# Tuning a minibinder against MCUb

The target was the calcium uniporter regulatory subunit MCUb, with this sequence: QVLCVKLCESLKCYQAHLYSTVAPPDEVTVSYRHGLPLITLTLPSRNERCQFVVKPMLSTVGSFLQDVQNEDKGVKNAAIFTADGSEIATSTLMGFLLMNDFKLVINKITYDVQCP

The starting binder was a 75-residue helical miniprotein: GLSEKEIKELVLKLAKKYAKEIKKELGPIAPLFPKYIIMFAIKKKNKGEKITKEVLEKIFLREFEVNKVGSPLSQ

Predicted starting complex, target first:
Amino acid sequence: QVLCVKLCESLKCYQAHLYSTVAPPDEVTVSYRHGLPLITLTLPSRNERCQFVVKPMLSTVGSFLQDVQNEDKGVKNAAIFTADGSEIATSTLMGFLLMNDFKLVINKITYDVQCP
Amino acid sequence: GLSEKEIKELVLKLAKKYAKEIKKELGPIAPLFPKYIIMFAIKKKNKGEKITKEVLEKIFLREFEVNKVGSPLSQ
């Protein structure tokens, strides 16, 4: 979102800073809204960021990955690994996954995900 | 704020208080709910949040409500 800024000599620098602080399209982020975790990512076939709402005690790694694939058939494979590279079982509840940083792999691209 | 020991003790008290409701809504995963709340609260404490009794009770009730099937927040 572009801020409406009064004209000033540093407008170009301010605009460049705004764009550089907006999350890059390819990052995977975790945030919370009304107590629910939101996982935000850019799907390979879409040029927009998408948010997936996660119920910590009802969503599993498997159901989350299926939701991602259902949103974009260009997702041919997806998996989640611990930060040190061990694959996480698809039966794992998302609430426990989100206790620690992890790696999300989509179509052989690895995203390092920090969990607040 | 509460210590880790106090967090565990209070969460177990809350889990006993709401045991029937938790089992009804979460079914076979109900025993994992207190563990999840304890871990969630300890993580927030370790990141510098002050966890009081009132805060922990709010976390417990909010997390229970948002994890119900059909919760408005999940839609």

The site spanned three neighbouring stretches of the target: Y32 to L36, a loop from K55 to L58, and a largely helical, hydrophobic patch from L93 to M99, with C115 and P116 alongside. The binder's second helix lay across the patch, while its third helix and tail ran past the other two stretches.

Nothing here was measured experimentally; all structures and binding effects are computational predictions. Each trial was made on, and compared with, the best design so far, called the parent.

## Trial 1: I22L

I22L in the binder left predicted binding about as it was. This position in the first helix made no persistent contact with the target as either isomer, so the parent was kept.

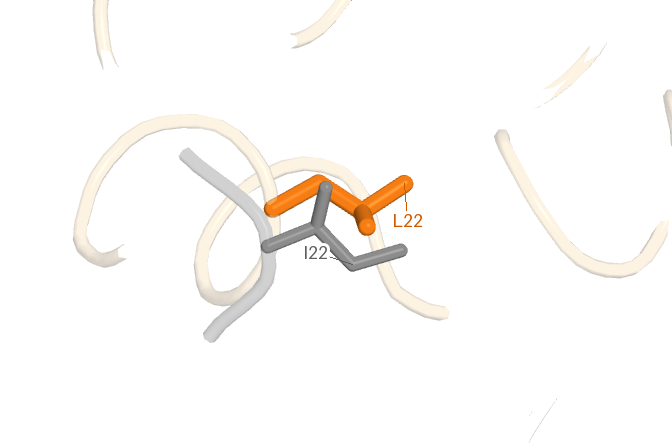
I22L, with no target residue near enough to draw; in the close-ups, old side chains are gray, new ones orange and target residues blue. Dashes in these pictures mark polar contacts in a single prediction; the text goes by what most predictions agree on, which may be fewer bonds.

## Trial 2: L73V

Following L73V, the binder was predicted to bind about as strongly as before. In the tail, leucine had rested against target L36, and valine met target V53 instead. One small hydrophobic contact apparently substituted for another, and the mutation was not kept.

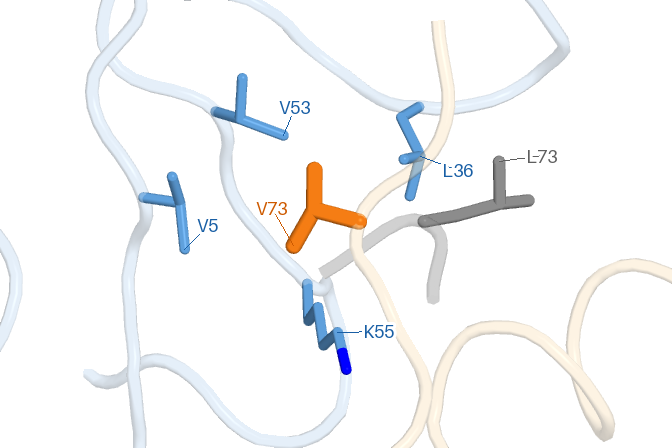
L73V near target V5, L36, V53 and K55, with the old binder superposed on the new pose.

## Trial 3: F33W/Y36Q/K43A

The F33W/Y36Q/K43A mutant was expected to bind far less avidly than the parent. In the parent's second helix, F33 touched target M57, Y36 lay between the target's loop and hydrophobic patch, and K43 hydrogen-bonded to the backbone of target L98, M99, C115 and P116. The mutant could not be placed reliably, and the loss could not be assigned to any one change.

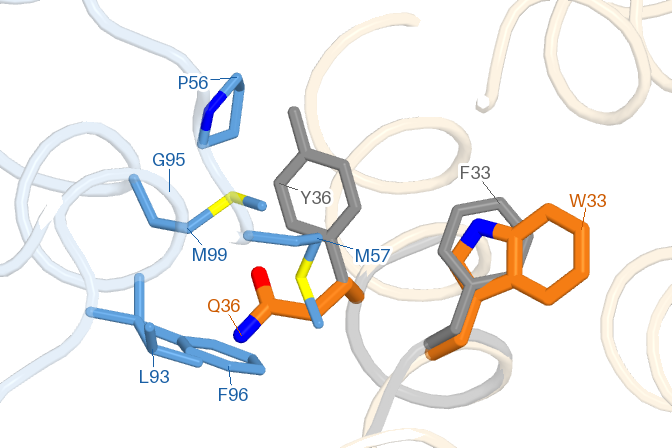
Y36Q and F33W superposed on the parent's pose, near target P56, M57, L93, G95, F96 and M99.

## Trial 4: Y36V

Y36V alone was predicted to disfavor complex formation severely. The tyrosine had contacted target P56, M57, G95, F96 and M99, and with valine no dependable binding mode emerged. A short, branched side chain presumably could not span the gap between loop and patch. The tyrosine stayed.

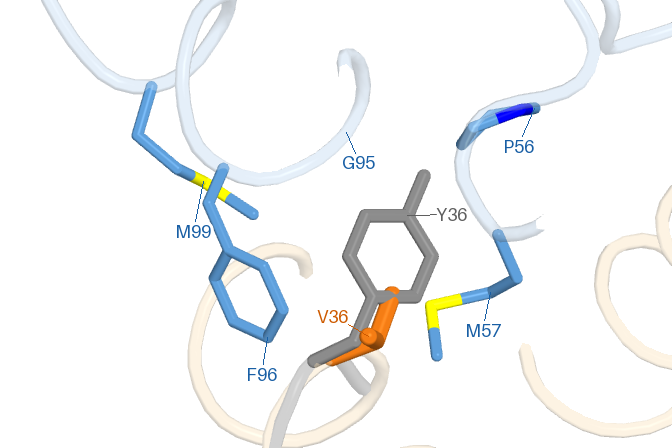
Y36V superposed on the parent's pose, among target P56, M57, G95, F96 and M99.

## Trial 5: L32R/Y36F/V69A

L32R/Y36F/V69A weakened predicted binding and was dropped. Phenylalanine kept all the tyrosine's partners, and arginine retained target F96 while adding L93, but alanine scarcely reached target L58. The binder also lost its F33 and K47 contacts and the backbone hydrogen bond from K68 to target K55, while its Q75 gained one to target H34. The cost may have come from this scattered loosening, so the role of the tyrosine hydroxyl remained open.

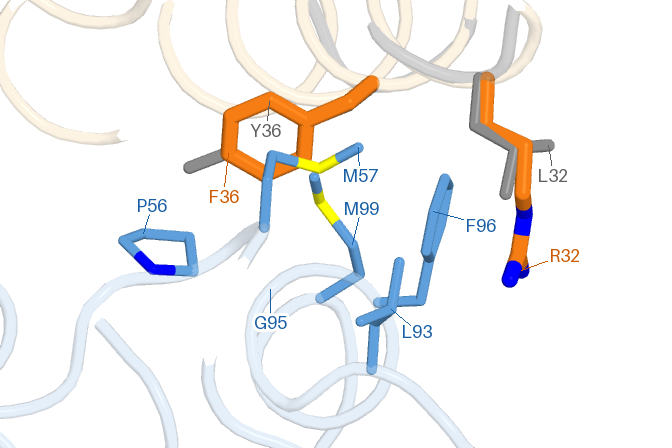
Y36F and L32R beside target P56, M57, L93, G95, F96 and M99.

## Trial 6: N67Y

With N67Y, modelled binding was about as strong as before. At this third-helix position, tyrosine preserved the hydrogen bond to the target M57 backbone and extended the packing to target L58. Binder F40 picked up target Y32, but K68 lost its bond to target K55. Gains and losses seemed to cancel, and the parent stood.

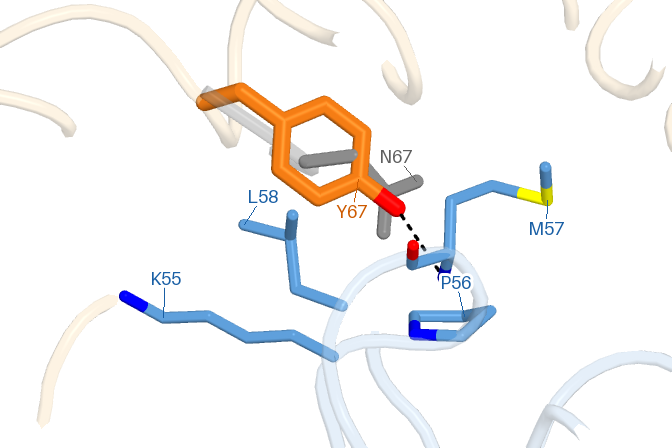
N67Y beside target K55, P56, M57 and L58.

## Trial 7: Y36W/K43A/K47R

The Y36W/K43A/K47R mutant was expected to bind much less avidly than the parent, and was discarded. Its position on the target was too uncertain to read contacts from. Tryptophan may have crowded the tyrosine's site, alanine could not supply the lysine's hydrogen bonds, and arginine altered the residue facing target P116. Any of these could have contributed.

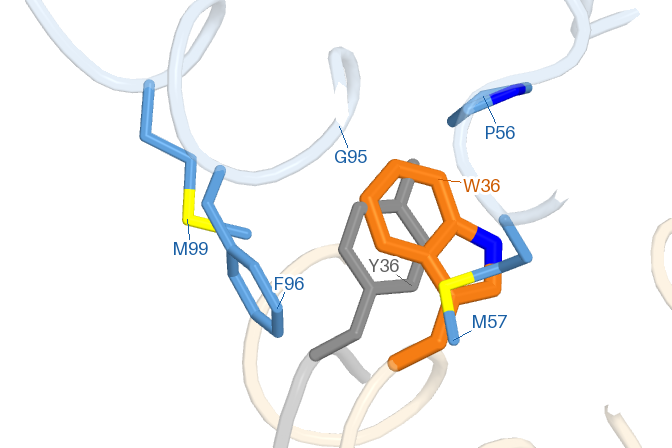
Y36W with target P56, M57, G95, F96 and M99.

## Trial 8: V69P

V69P likely favored complex formation, by the prediction, and became the new parent. Valine, at the start of the binder's tail, had leaned on target L58, whereas proline only grazed it, so the contacts did not explain the gain. Proline restricts the backbone and might have steadied the tail.

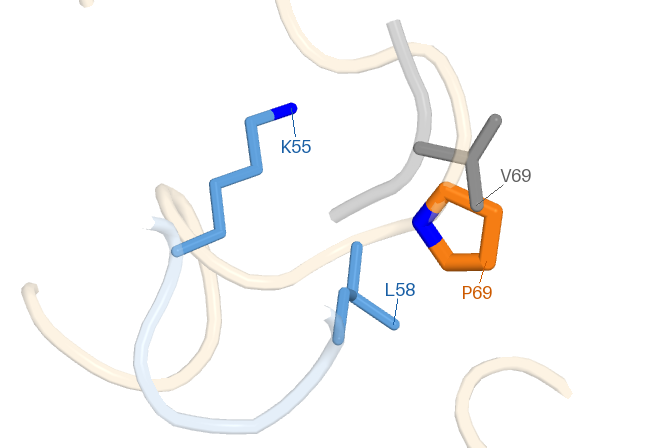
V69P near target K55 and L58.

## Trial 9: I29N

I29N strengthened predicted binding and was carried forward with V69P. In the loop before the binder's second helix, isoleucine had simply rested on target M57. Asparagine hydrogen-bonded to that residue's backbone and touched target L93, while binder L73 regained contact with target L36. A small amide probably suited this spot because it could satisfy a main-chain polar group beside the hydrophobic surface.

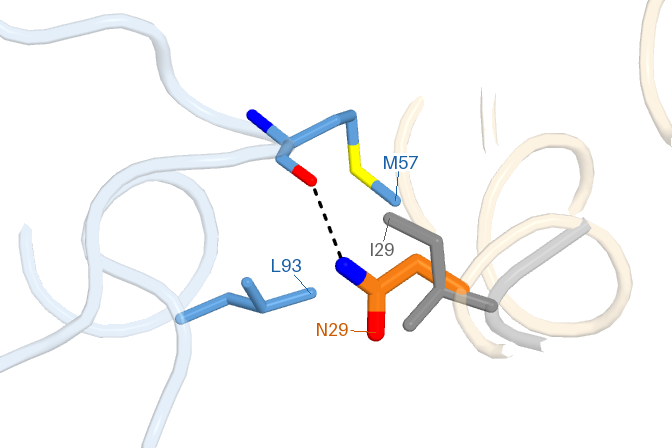
I29N with target M57 and L93.

## Trial 10: N67F

After N67F, predicted binding was essentially unchanged, and the asparagine was retained. The ring covered target M57 and L58 but could not hydrogen-bond to the M57 backbone. Binder L26, F40 and R62 gained contacts, while K68 and P69 lost theirs. As with tyrosine, added packing appeared only to offset the losses.

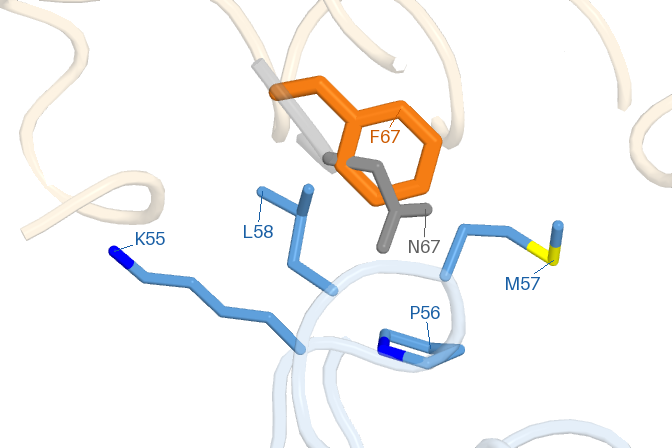
N67F beside target K55, P56, M57 and L58.

## Trial 11: K35E

The K35E mutant was expected to bind much as the parent did, and was not adopted. Both side chains lay against target F96 from the second helix. Tolerance of a charge reversal suggested that the contact relied on the aliphatic stem more than the charged tip.

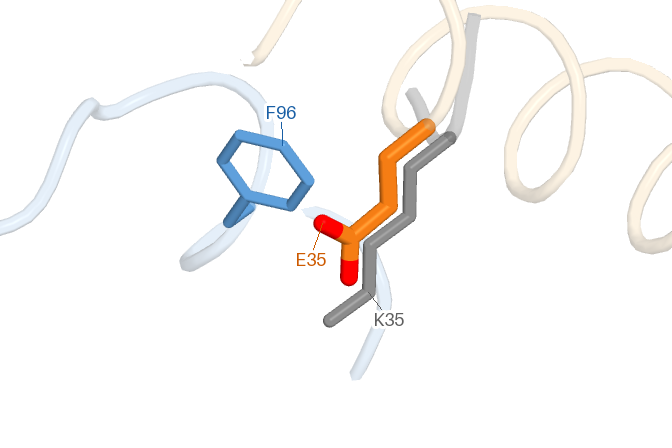
K35E against target F96.

## Trial 12: F33V/K43E/E63R

F33V/K43E/E63R was predicted to disfavor the complex heavily, and was rejected. No reliable arrangement on the target was found. Valine shortened the side chain facing target M57, and arginine replaced a glutamate that had skimmed target G35 and P56. Glutamate at 43 could not donate hydrogen bonds to backbone carbonyls as lysine can, a plausible contributor that this trial did not isolate.

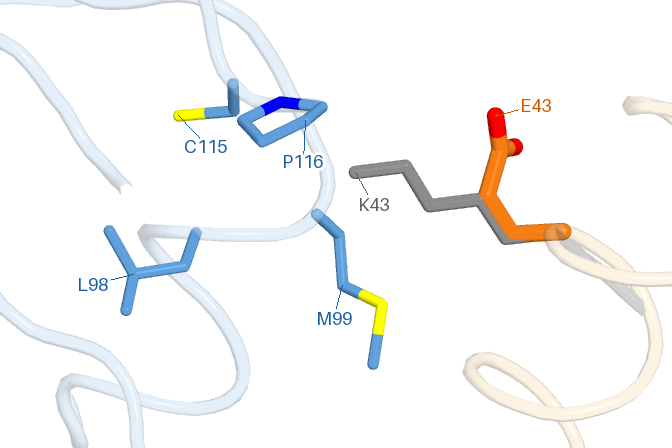
K43E superposed on the parent's pose, near target L98, M99, C115 and P116.

## Trial 13: K35L/E63K/K68H

K35L/E63K/K68H greatly weakened predicted binding and was set aside. Leucine still met target F96, and the new K63 hydrogen-bonded to the target G35 backbone. However, the binder shifted, position 68 lost its backbone bond to target K55, and P69 and L73 came away from the target. The new bond, and an added contact from binder L26, apparently did not compensate for the detached tail.

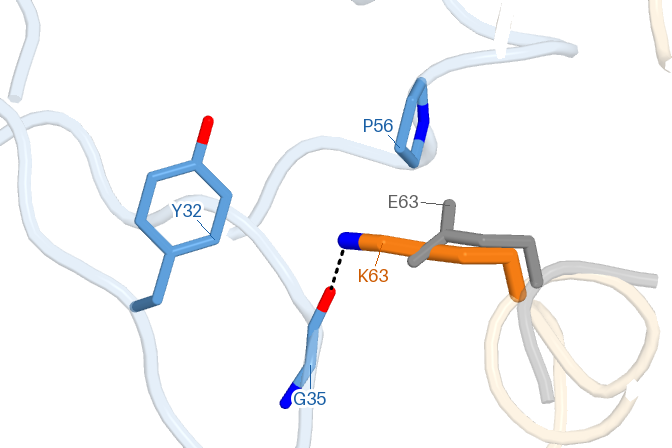
E63K near target Y32, G35 and P56.

## Trial 14: L26G/F40R/E63Q

Following L26G/F40R/E63Q, the binder was predicted to bind more weakly, so the parent remained. Glycine gave up most of the first helix's contact with target M57. Arginine lay against target Y32 and M99, and glutamine bonded to the target G35 backbone. The binder moved: K43 lost its bond to target L98 and its packing on M99, touching P116 instead, and R62 lost its bond to target H34. These disruptions probably outweighed the additions.

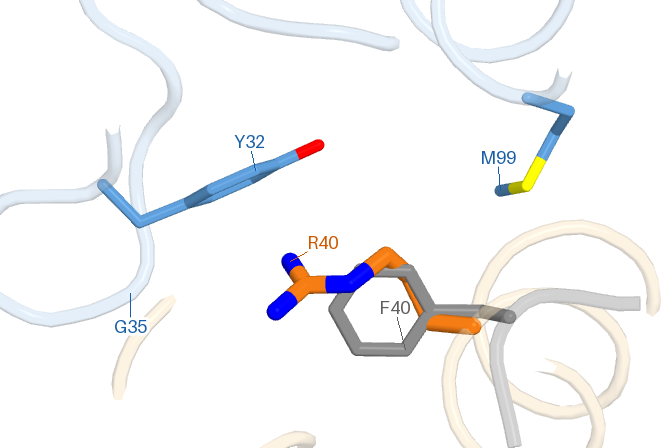
F40R near target Y32, G35 and M99.

## Trial 15: K35N/N67E/L73I

The K35N/N67E/L73I mutant was expected to bind less avidly than the parent, and was not kept. The shorter asparagine hardly reached target F96, glutamate at 67 made no lasting contact, and isoleucine kept target L36 but not V53. Binder R62 and P69 also lost contacts, although L26 gained one. The neutral variants at 67 had all stayed against target M57, so a carboxylate may have been ill-suited there.

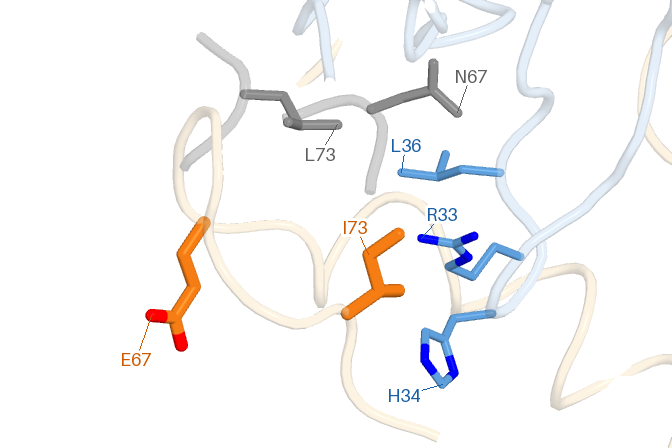
L73I and N67E, with target R33, H34 and L36 drawn and the old binder superposed on the new pose.

## Trial 16: Y36L

Y36L strongly disfavored complex formation in the prediction and was rejected. Leucine still touched target M57, G95, F96 and M99 but missed P56, and binder R62 and P69 lost their holds on target H34 and L58. Together with Y36V, this suggested that hydrophobicity alone was insufficient and that the site needed the reach and flat face of a ring.

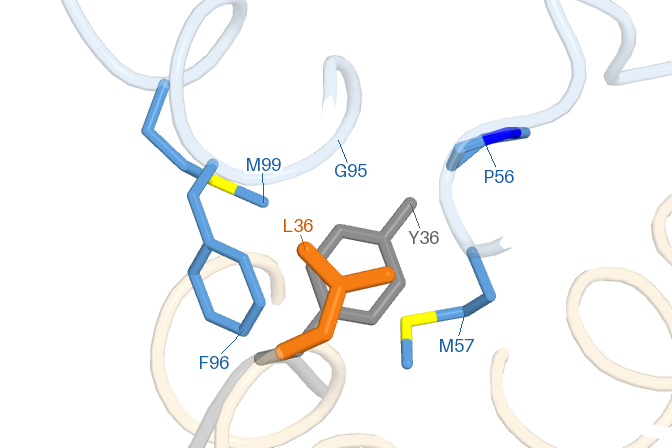
Y36L among target P56, M57, G95, F96 and M99.

## Trial 17: F40K/F64L/P69K

F40K/F64L/P69K strengthened predicted binding and became the parent. F40 had rested on target M99, whereas lysine only brushed it and target Y32. Position 64 stayed clear of the target, and K69 traded the proline's contact with target L58 for a glancing one with K55. Binder L26 gained target L58, while R62 lost its bond to target H34. These contacts offered no clear explanation, and no single mutation could be credited.

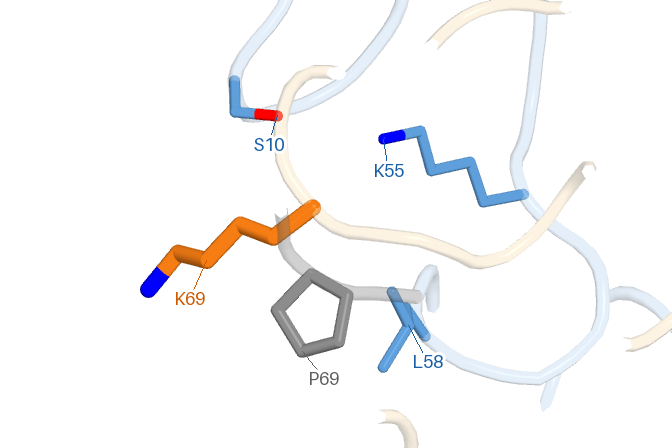
P69K near target S10, K55 and L58.

## Trial 18: E63R

With E63R, the binder was predicted to bind far more weakly, and the glutamate was kept. Arginine pressed against target G35, which glutamate had only skimmed, and binder K40, R62 and V66 all gained contacts, so the contacts did not account for the loss. Every replacement at 63 had appeared in a poorer design, perhaps because the negative charge was useful, but only this one was tested alone.

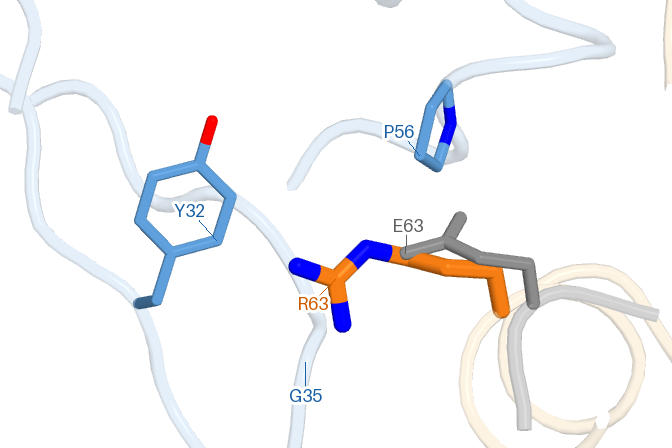
E63R near target Y32, G35 and P56.

## The best design and what the target wants

The best design came from trial 17 and carried I29N/F40K/F64L/V69K relative to the start. Its predicted binding was far better than the starting binder's, and its interface was modelled with confidence.

Its sequence was: GLSEKEIKELVLKLAKKYAKEIKKELGPNAPLFPKYIIMKAIKKKNKGEKITKEVLEKIFLRELEVNKKGSPLSQ

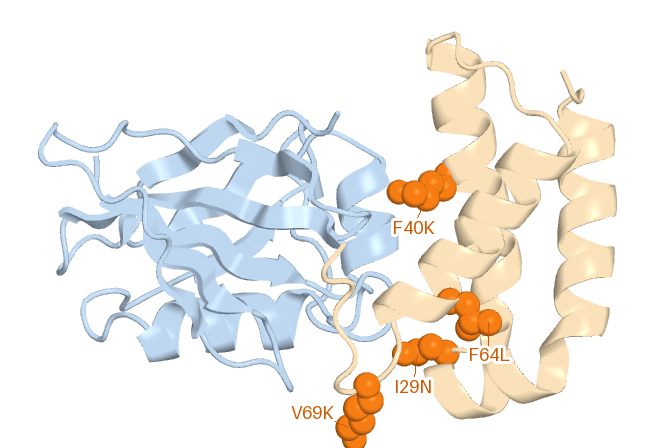
The final complex, with the target pale blue, the binder pale orange and side chains that differ from the start as orange spheres.

The predictions favor a binder centred on Y36, its ring bridging target P56 and M57 to G95, F96 and M99. Around it, binder L26 and F33 covered target M57, L32, K35 and M39 covered F96, and V66 met target L36. Position 35 accepted either charge on a long side chain.

They also favor hydrogen bonds to the target's backbone. Asparagine at binder position 29 was a clear gain, bonding to target M57. N67 bonded to the same residue, though aromatics did about as well there, and the K68 backbone engaged target K55. Binder K43 reached the backbone of target M99, C115 and P116 and is best preserved, although it was never mutated alone.

The clearest things to avoid are valine or leucine at binder position 36 and arginine in place of E63. Positions 22 and 73 tolerated conservative swaps, and position 69 did not need close packing. Extra contacts alone were no assurance of better predicted binding.